An arginine on one strand of the target, a bacterial YlxR domain-containing protein, stood out for its position just after a pair of closely spaced cysteines. It belonged to an arginine-rich site built from strands, loops and helices, and the binder set against it was a nanobody.

Target sequence: MGAKKGPRPKHVPQRTCVGCREVLAKRGLIRIVRTDGGVQLDKTGKLAGRGAYLHDKRSCWEKAIQRGSLARNLKIELTETDQANLIKWMDELPAEDGSTGA

Starting nanobody: EVQLVESGGGLVQPGGSLRLSCAASGFTDSNSWDSWVRQAPGKGLEWVADINDDGSKIYYVDSVKGRFTISRDNAKKSLYLQMNSLRAEDTAVYYCAREDYDEDEDNFKFHRGQGTLVTVSS

That arginine was target Arg21. Residues are numbered sequentially along each chain, not by an antibody scheme. All structures and binding effects described here were computed, and however reasonable they look, none was measured. Each step made changes to the template, meaning the best nanobody so far, and was compared with it.

## Step 1: Trp33 and Asp106

Changing Trp33 to Gln in CDR1 and Asp106 to Thr in CDR3 lowered predicted affinity. Neither the start nor this variant could be placed reliably on the target, so contacts offered no explanation. The pair removed an aromatic ring and a negative charge, both plausible partners for arginine. The start remained the template.

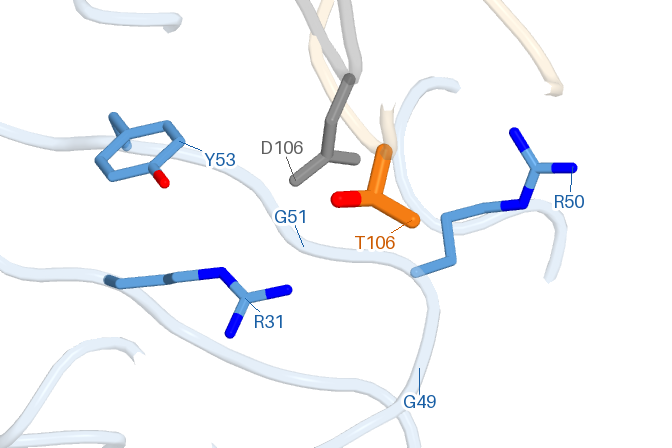
Asp106 to Thr near target Arg31, Arg50 and Tyr53, with the old side chain in gray, the new one in orange and target residues in blue. These views use one predicted model apiece and draw its polar contacts as dashes; the text goes by what most predictions agree on, which may be fewer bonds.

## Step 2: Phe110

Phe110 to Tyr, in CDR3, was favored by the calculation, and the variant became the template. The nanobody, previously without a well-defined position, now settled with Tyr110 against target Arg21. Tyrosine kept a flat ring suited to lying beside arginine and added a hydroxyl that may have fitted the polar surroundings better, although no hydrogen bond was identified for it.

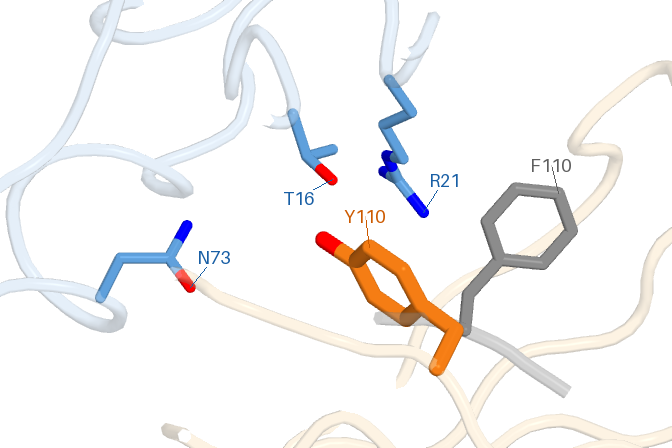
Phe110 to Tyr, with target Thr16, Arg21 and Asn73.

## Step 3: Asp106 and Asn107

The predicted effect of Asp106 to Glu with Asn107 to Pro, both in CDR3, was negative. In the template, Asp106 formed a salt bridge with target Arg31 and a hydrogen bond to target Tyr53. Asn107 rested against target Arg15 and hydrogen-bonded to the backbone of target Thr16. The variant had no dependable placement. Glutamate may have carried the charge too far out, or proline may have cost the hydrogen bond and constrained the loop.

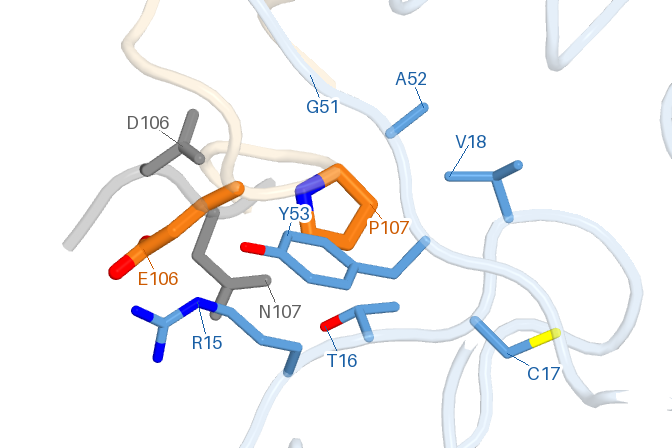
Asp106 to Glu and Asn107 to Pro, overlaid on the template's pose, with target Arg15, Thr16 and Tyr53.

## Step 4: Ser30 and Asp50

With Ser30 to Asn in CDR1 and Asp50 to Leu in CDR2, predicted affinity fell sharply. Ser30 had made no lasting contact, whereas Asp50 had formed a salt bridge with target Arg21. The variant's binding arrangement was uncertain. Leaving the arginine facing a hydrocarbon in place of a carboxylate was the likelier cause, though the changes were not tested apart.

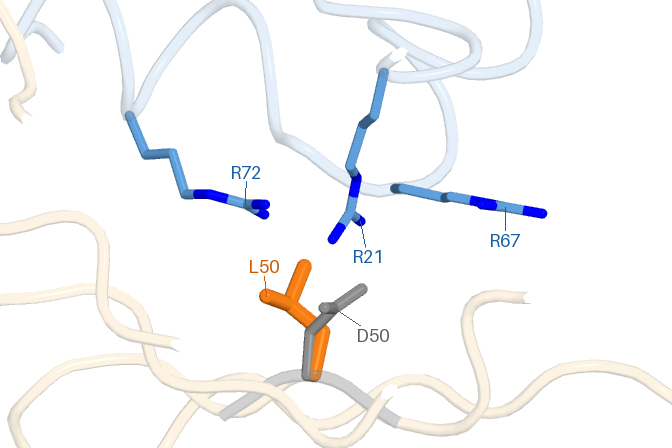
Asp50 to Leu, overlaid on the template's pose, with target Arg21, Arg67 and Arg72.

## Step 5: Tyr101 and Asn107

The calculation disfavored the CDR3 pair Tyr101 to Phe and Asn107 to Asp. Tyr101 had lain against target Arg50, and Asn107 had engaged target Arg15 and the Thr16 backbone, but no clear complex emerged afterward. Aspartate lacks asparagine's hydrogen-bond donor, which may have mattered more than the added negative charge. The missing tyrosine hydroxyl could also have contributed.

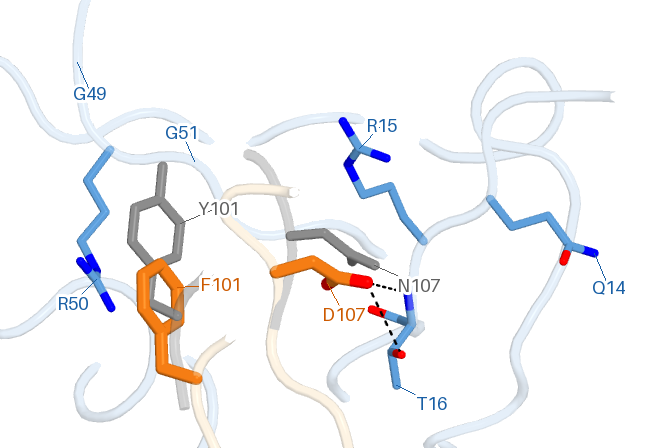
Asn107 to Asp and Tyr101 to Phe, with target Arg15, Thr16 and Arg50.

## Step 6: Asp50 and Asp104

Asp50 to Asn in CDR2, together with Asp104 to Asn in CDR3, had a strongly negative predicted effect. Of the two acids, only Asp50 had held a steady contact, its salt bridge to target Arg21, and the variant could not be positioned with confidence. Asparagine keeps roughly the shape of aspartate, so the result suggested that charge mattered at binder position 50. Neutralizing Asp104 may also have weakened longer-range attraction.

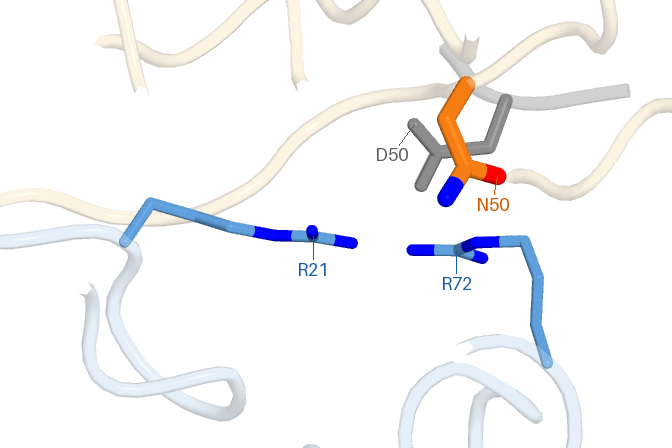
Asp50 to Asn, with target Arg21 and Arg72.

## Step 7: Glu105

Glu105 to Gln, in CDR3, left predicted affinity about the same, and the template was kept. Glutamate had made both a salt bridge and a backbone hydrogen bond with target Arg15, and glutamine retained only the backbone bond. This salt bridge therefore seemed dispensable, perhaps because water competed well for both charges.

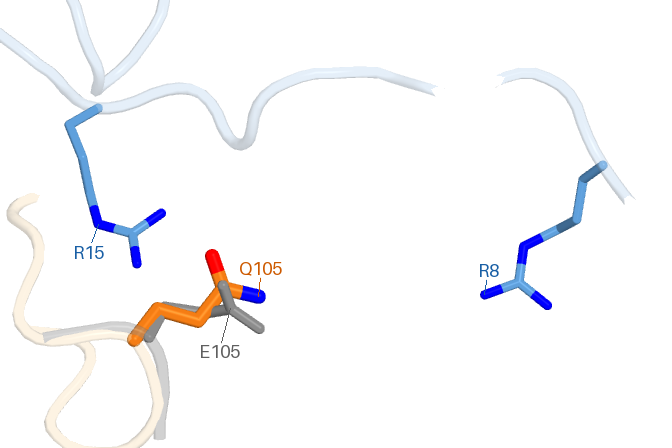
Glu105 to Gln, with target Arg8 and Arg15.

## Step 8: Tyr101 and Asp106

Combining Tyr101 to Val and Asp106 to Leu in CDR3 was heavily disfavored by the calculation. The modelled nanobody lost its defined position. Valine could hardly reproduce the broad ring that had met target Arg50, and leucine could replace neither the salt bridge to target Arg31 nor the hydrogen bond to target Tyr53. Either loss might have accounted for the result.

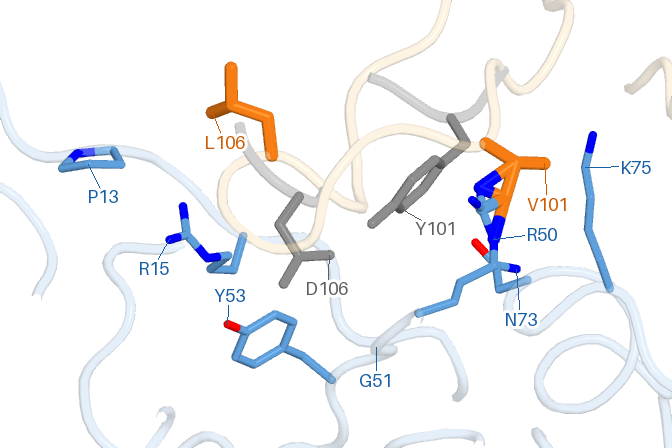
Asp106 to Leu and Tyr101 to Val, with target Arg15, Arg50, Gly51 and Tyr53.

## Step 9: Ser35 and Phe108

Ser35 to Phe in CDR1 and Phe108 to Tyr in CDR3 brought a large fall in predicted affinity. Ser35 had only grazed target Arg21, while Phe108 had sat against target Val18 and Asn73 and made a backbone hydrogen bond to target Thr16. No trustworthy arrangement was found for the variant. Both changes added bulk, so crowding at either position was a reasonable inference.

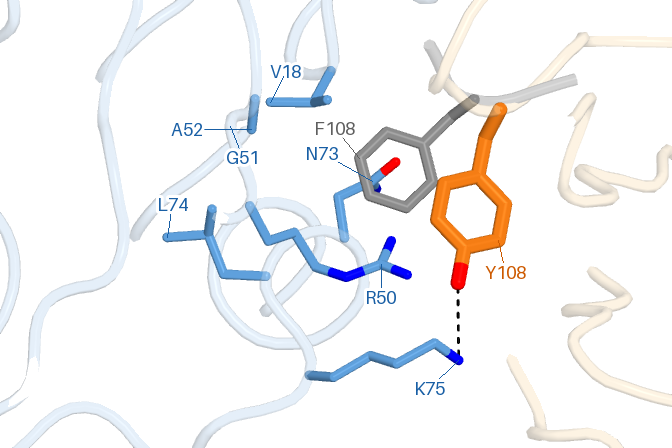
Phe108 to Tyr, with target Val18, Asn73 and Leu74.

## Step 10: Asn31 and Tyr110

For Asn31 to Asp in CDR1 with Tyr110 to Phe in CDR3, the predicted effect was negative. Asn31 had brushed target Lys75, and Tyr110 had leaned on target Arg21. Placement became uncertain again, mirroring step 2 and pointing to the lost hydroxyl. A new acid near the lysine evidently did not make up for it.

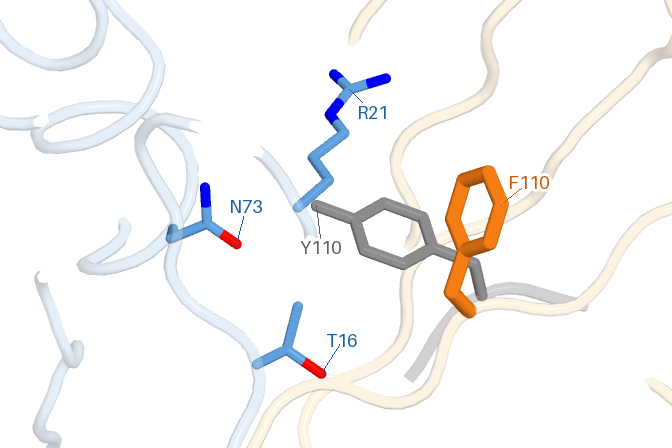
Tyr110 to Phe, with target Thr16, Arg21 and Asn73.

## Step 11: Tyr59 and Tyr101

Changing Tyr59 to Asp in CDR2 and Tyr101 to Glu in CDR3 cut predicted affinity steeply. The rings had packed against target Arg67 and Arg50, respectively, and without them the complex was poorly defined. Although acids can pair with arginine, at least one of these positions seemed better served by a broad aromatic surface.

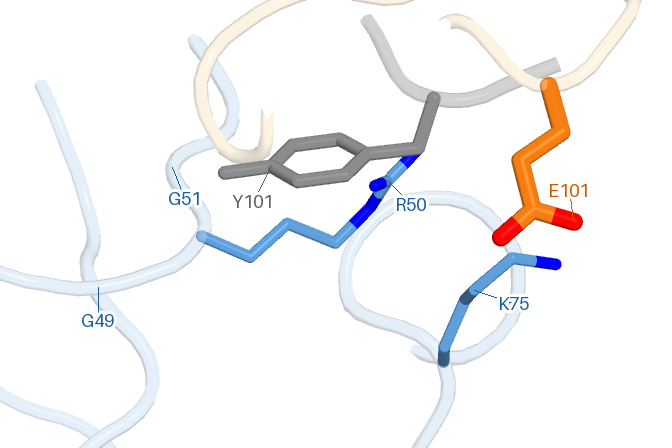
Tyr101 to Glu, with target Gly49, Arg50, Gly51 and Lys75.

## Step 12: Asp53

Asp53 to Glu, in CDR2, was essentially neutral in the calculation and was not carried forward. Neither side chain engaged the target consistently. Lengthening such a residue while keeping its charge presumably left the interface undisturbed.

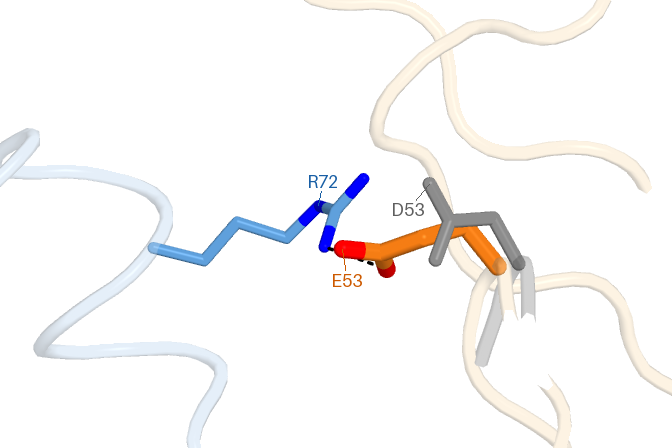
Asp53 to Glu near target Arg72, with the template overlaid on the variant's pose.

## Step 13: Asp34 and Phe108

With Asp34 to Met in CDR1 and Phe108 to Val in CDR3, predicted affinity rose greatly, and both changes entered the template. Val108 kept the backbone hydrogen bond to target Thr16 and the contact with target Asn73, but packed against target Thr16 in place of Val18. A compact, beta-branched side chain may have suited an extended backbone beside that strand. Binder residue 34 had no stable target contact before or after, yet methionine could have helped through the nanobody's own fold, so the credit could not be divided.

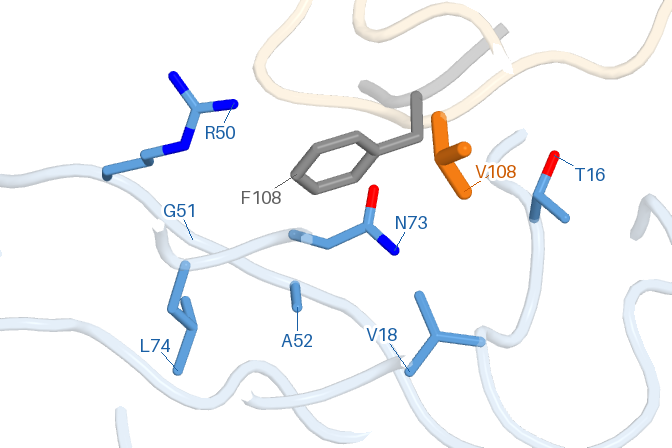
Phe108 to Val, with target Thr16, Val18 and Asn73.

## Step 14: Ser35 and Asp50

Ser35 to Gly in CDR1 plus Asp50 to Leu in CDR2 was strongly disfavored by the calculation. In the new template, Asp50 formed salt bridges with target Arg21 and Arg67, and Ser35 lightly touched the former. The variant found no reliable position. Glycine may have added to the damage, but this was another large loss accompanying removal of the acid at binder position 50.

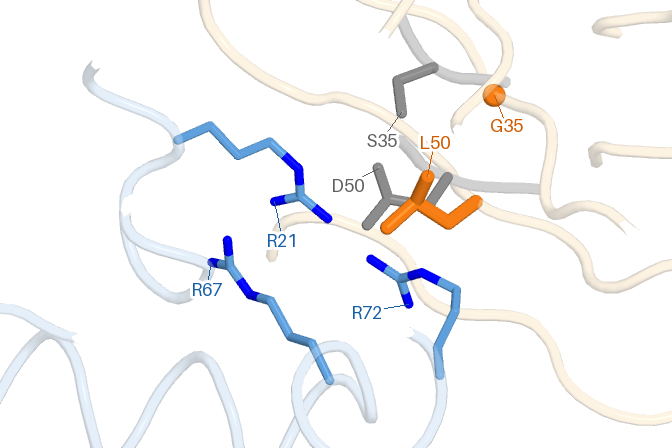
Asp50 to Leu and Ser35 to Gly, with target Arg21, Arg67 and Arg72.

## Step 15: Val108 and Tyr110

Val108 to Leu and Tyr110 to Trp, both in CDR3, had a negative predicted effect. Leucine preserved valine's contacts and also reached target Val18. Tryptophan, however, only skimmed target Arg21, where tyrosine had fitted against both that arginine and target Thr16. Binder Glu99 gained a salt bridge to target Arg21 without rescuing the design. Poorer packing at position 110 was a plausible cause, though a cost from leucine could not be excluded.

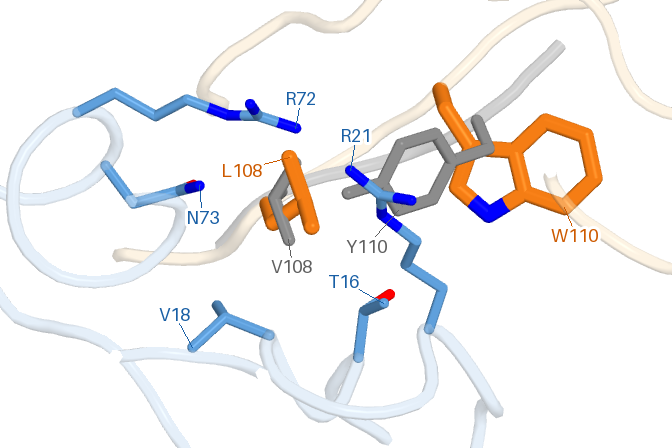
Val108 to Leu and Tyr110 to Trp, with target Thr16, Val18, Arg21 and Asn73.

## Step 16: Val108

After the single CDR3 change Val108 to Gly, predicted affinity fell far below the template's. Glycine removed the side chain that had nestled against target Thr16 and Asn73, and the binding geometry became uncertain. Its backbone could in principle still hydrogen-bond, so lost packing or greater loop flexibility was the probable reason.

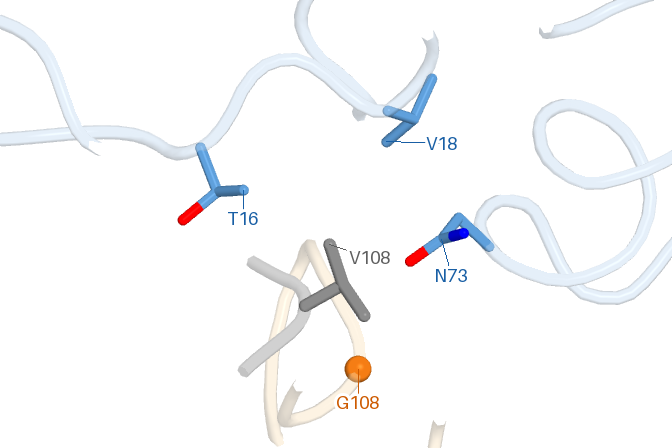
Val108 to Gly, with target Thr16, Val18 and Asn73.

## Step 17: Val108 again

Val108 to Asn was sharply disfavored by the calculation. Asparagine kept the backbone bond to target Thr16, touched target Asn73 and added a hydrogen bond to it, but no longer packed against the threonine. Elsewhere, binder Glu99 lost its packing with target Arg72, and binder Tyr101 lost its hydrogen bond to the backbone of target Gly51. A snug nonpolar residue here apparently helped seat the rest of CDR3.

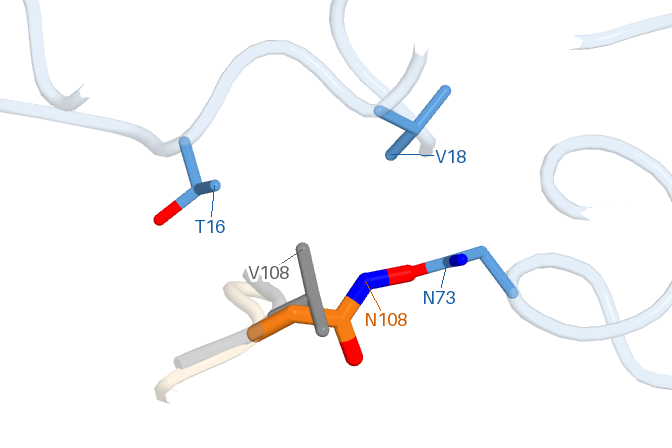
Val108 to Asn, with target Thr16, Val18 and Asn73.

## Step 18: Asn52 and Glu105

Asn52 to Ser in CDR2 with Glu105 to Gln in CDR3 raised predicted affinity, and both were kept. Binder residue 52 made no persistent contact in either form. Glu105 in this template had only its backbone hydrogen bond to target Arg15, which glutamine preserved. Binder Tyr101 gained packing against target Asn73, hinting at a small shift of the loop, but the changed residues' own contacts did not explain the gain. Glu105 to Gln had been neutral on an earlier template, which was not enough to assign the benefit to serine.

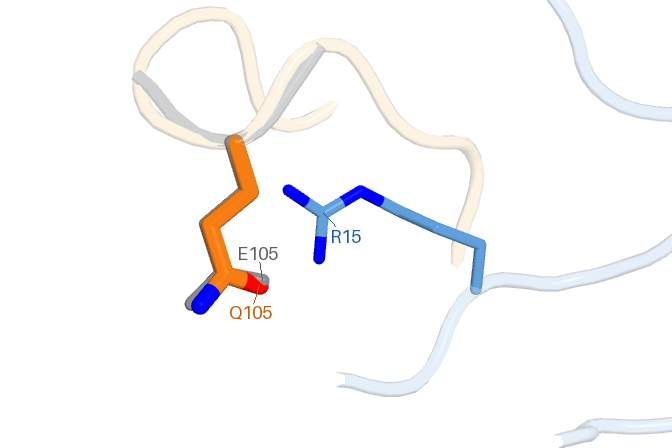
Glu105 to Gln, with target Arg15.

## The resulting design

The design from step 18 was the best overall, with predicted affinity far above the start and an interface modelled with moderate confidence. It carried Asp34 to Met, Asn52 to Ser, Glu105 to Gln, Phe108 to Val and Phe110 to Tyr.

Final nanobody: EVQLVESGGGLVQPGGSLRLSCAASGFTDSNSWMSWVRQAPGKGLEWVADISDDGSKIYYVDSVKGRFTISRDNAKKSLYLQMNSLRAEDTAVYYCAREDYDEDQDNVKYHRGQGTLVTVSS

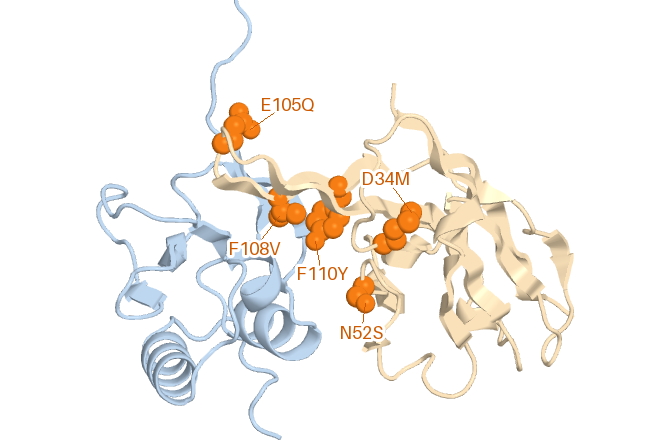
The whole final complex, with the target in pale blue, the binder in pale orange and side chains that differ from the start as orange spheres.

The predictions favored a binder that met the target's arginines with well-placed acids and aromatic rings. Binder Asp50, paired with target Arg21 and Arg67, was the best-supported acid, followed by Asp106 opposite target Arg31, although neither was changed alone. Binder Tyr110 lay against target Arg21, Tyr101 against target Arg50 and Tyr59 against target Arg67, and at position 110 tyrosine was preferred to phenylalanine. The final model also set binder Trp33 and Glu99 against target Arg72, Glu103 against target Arg50 and framework Trp47 against target Arg21, but their separate contributions were untested.

Along target Arg15 and Thr16, the predictions favored hydrogen bonds involving the backbone, made by binder residues 105, 107 and 108. Position 105 needed no charge, position 107 did best left as asparagine, and position 108 favored compact, nonpolar valine, clearly so over glycine or asparagine. They argued against neutralizing Asp50, altering Asp106, trading the interface tyrosines for acids, or adding bulk at binder positions 35, 108 and 110, all on evidence from paired changes. Despite the target's many arginines, extra negative charge was no predicted substitute for side chains that fitted.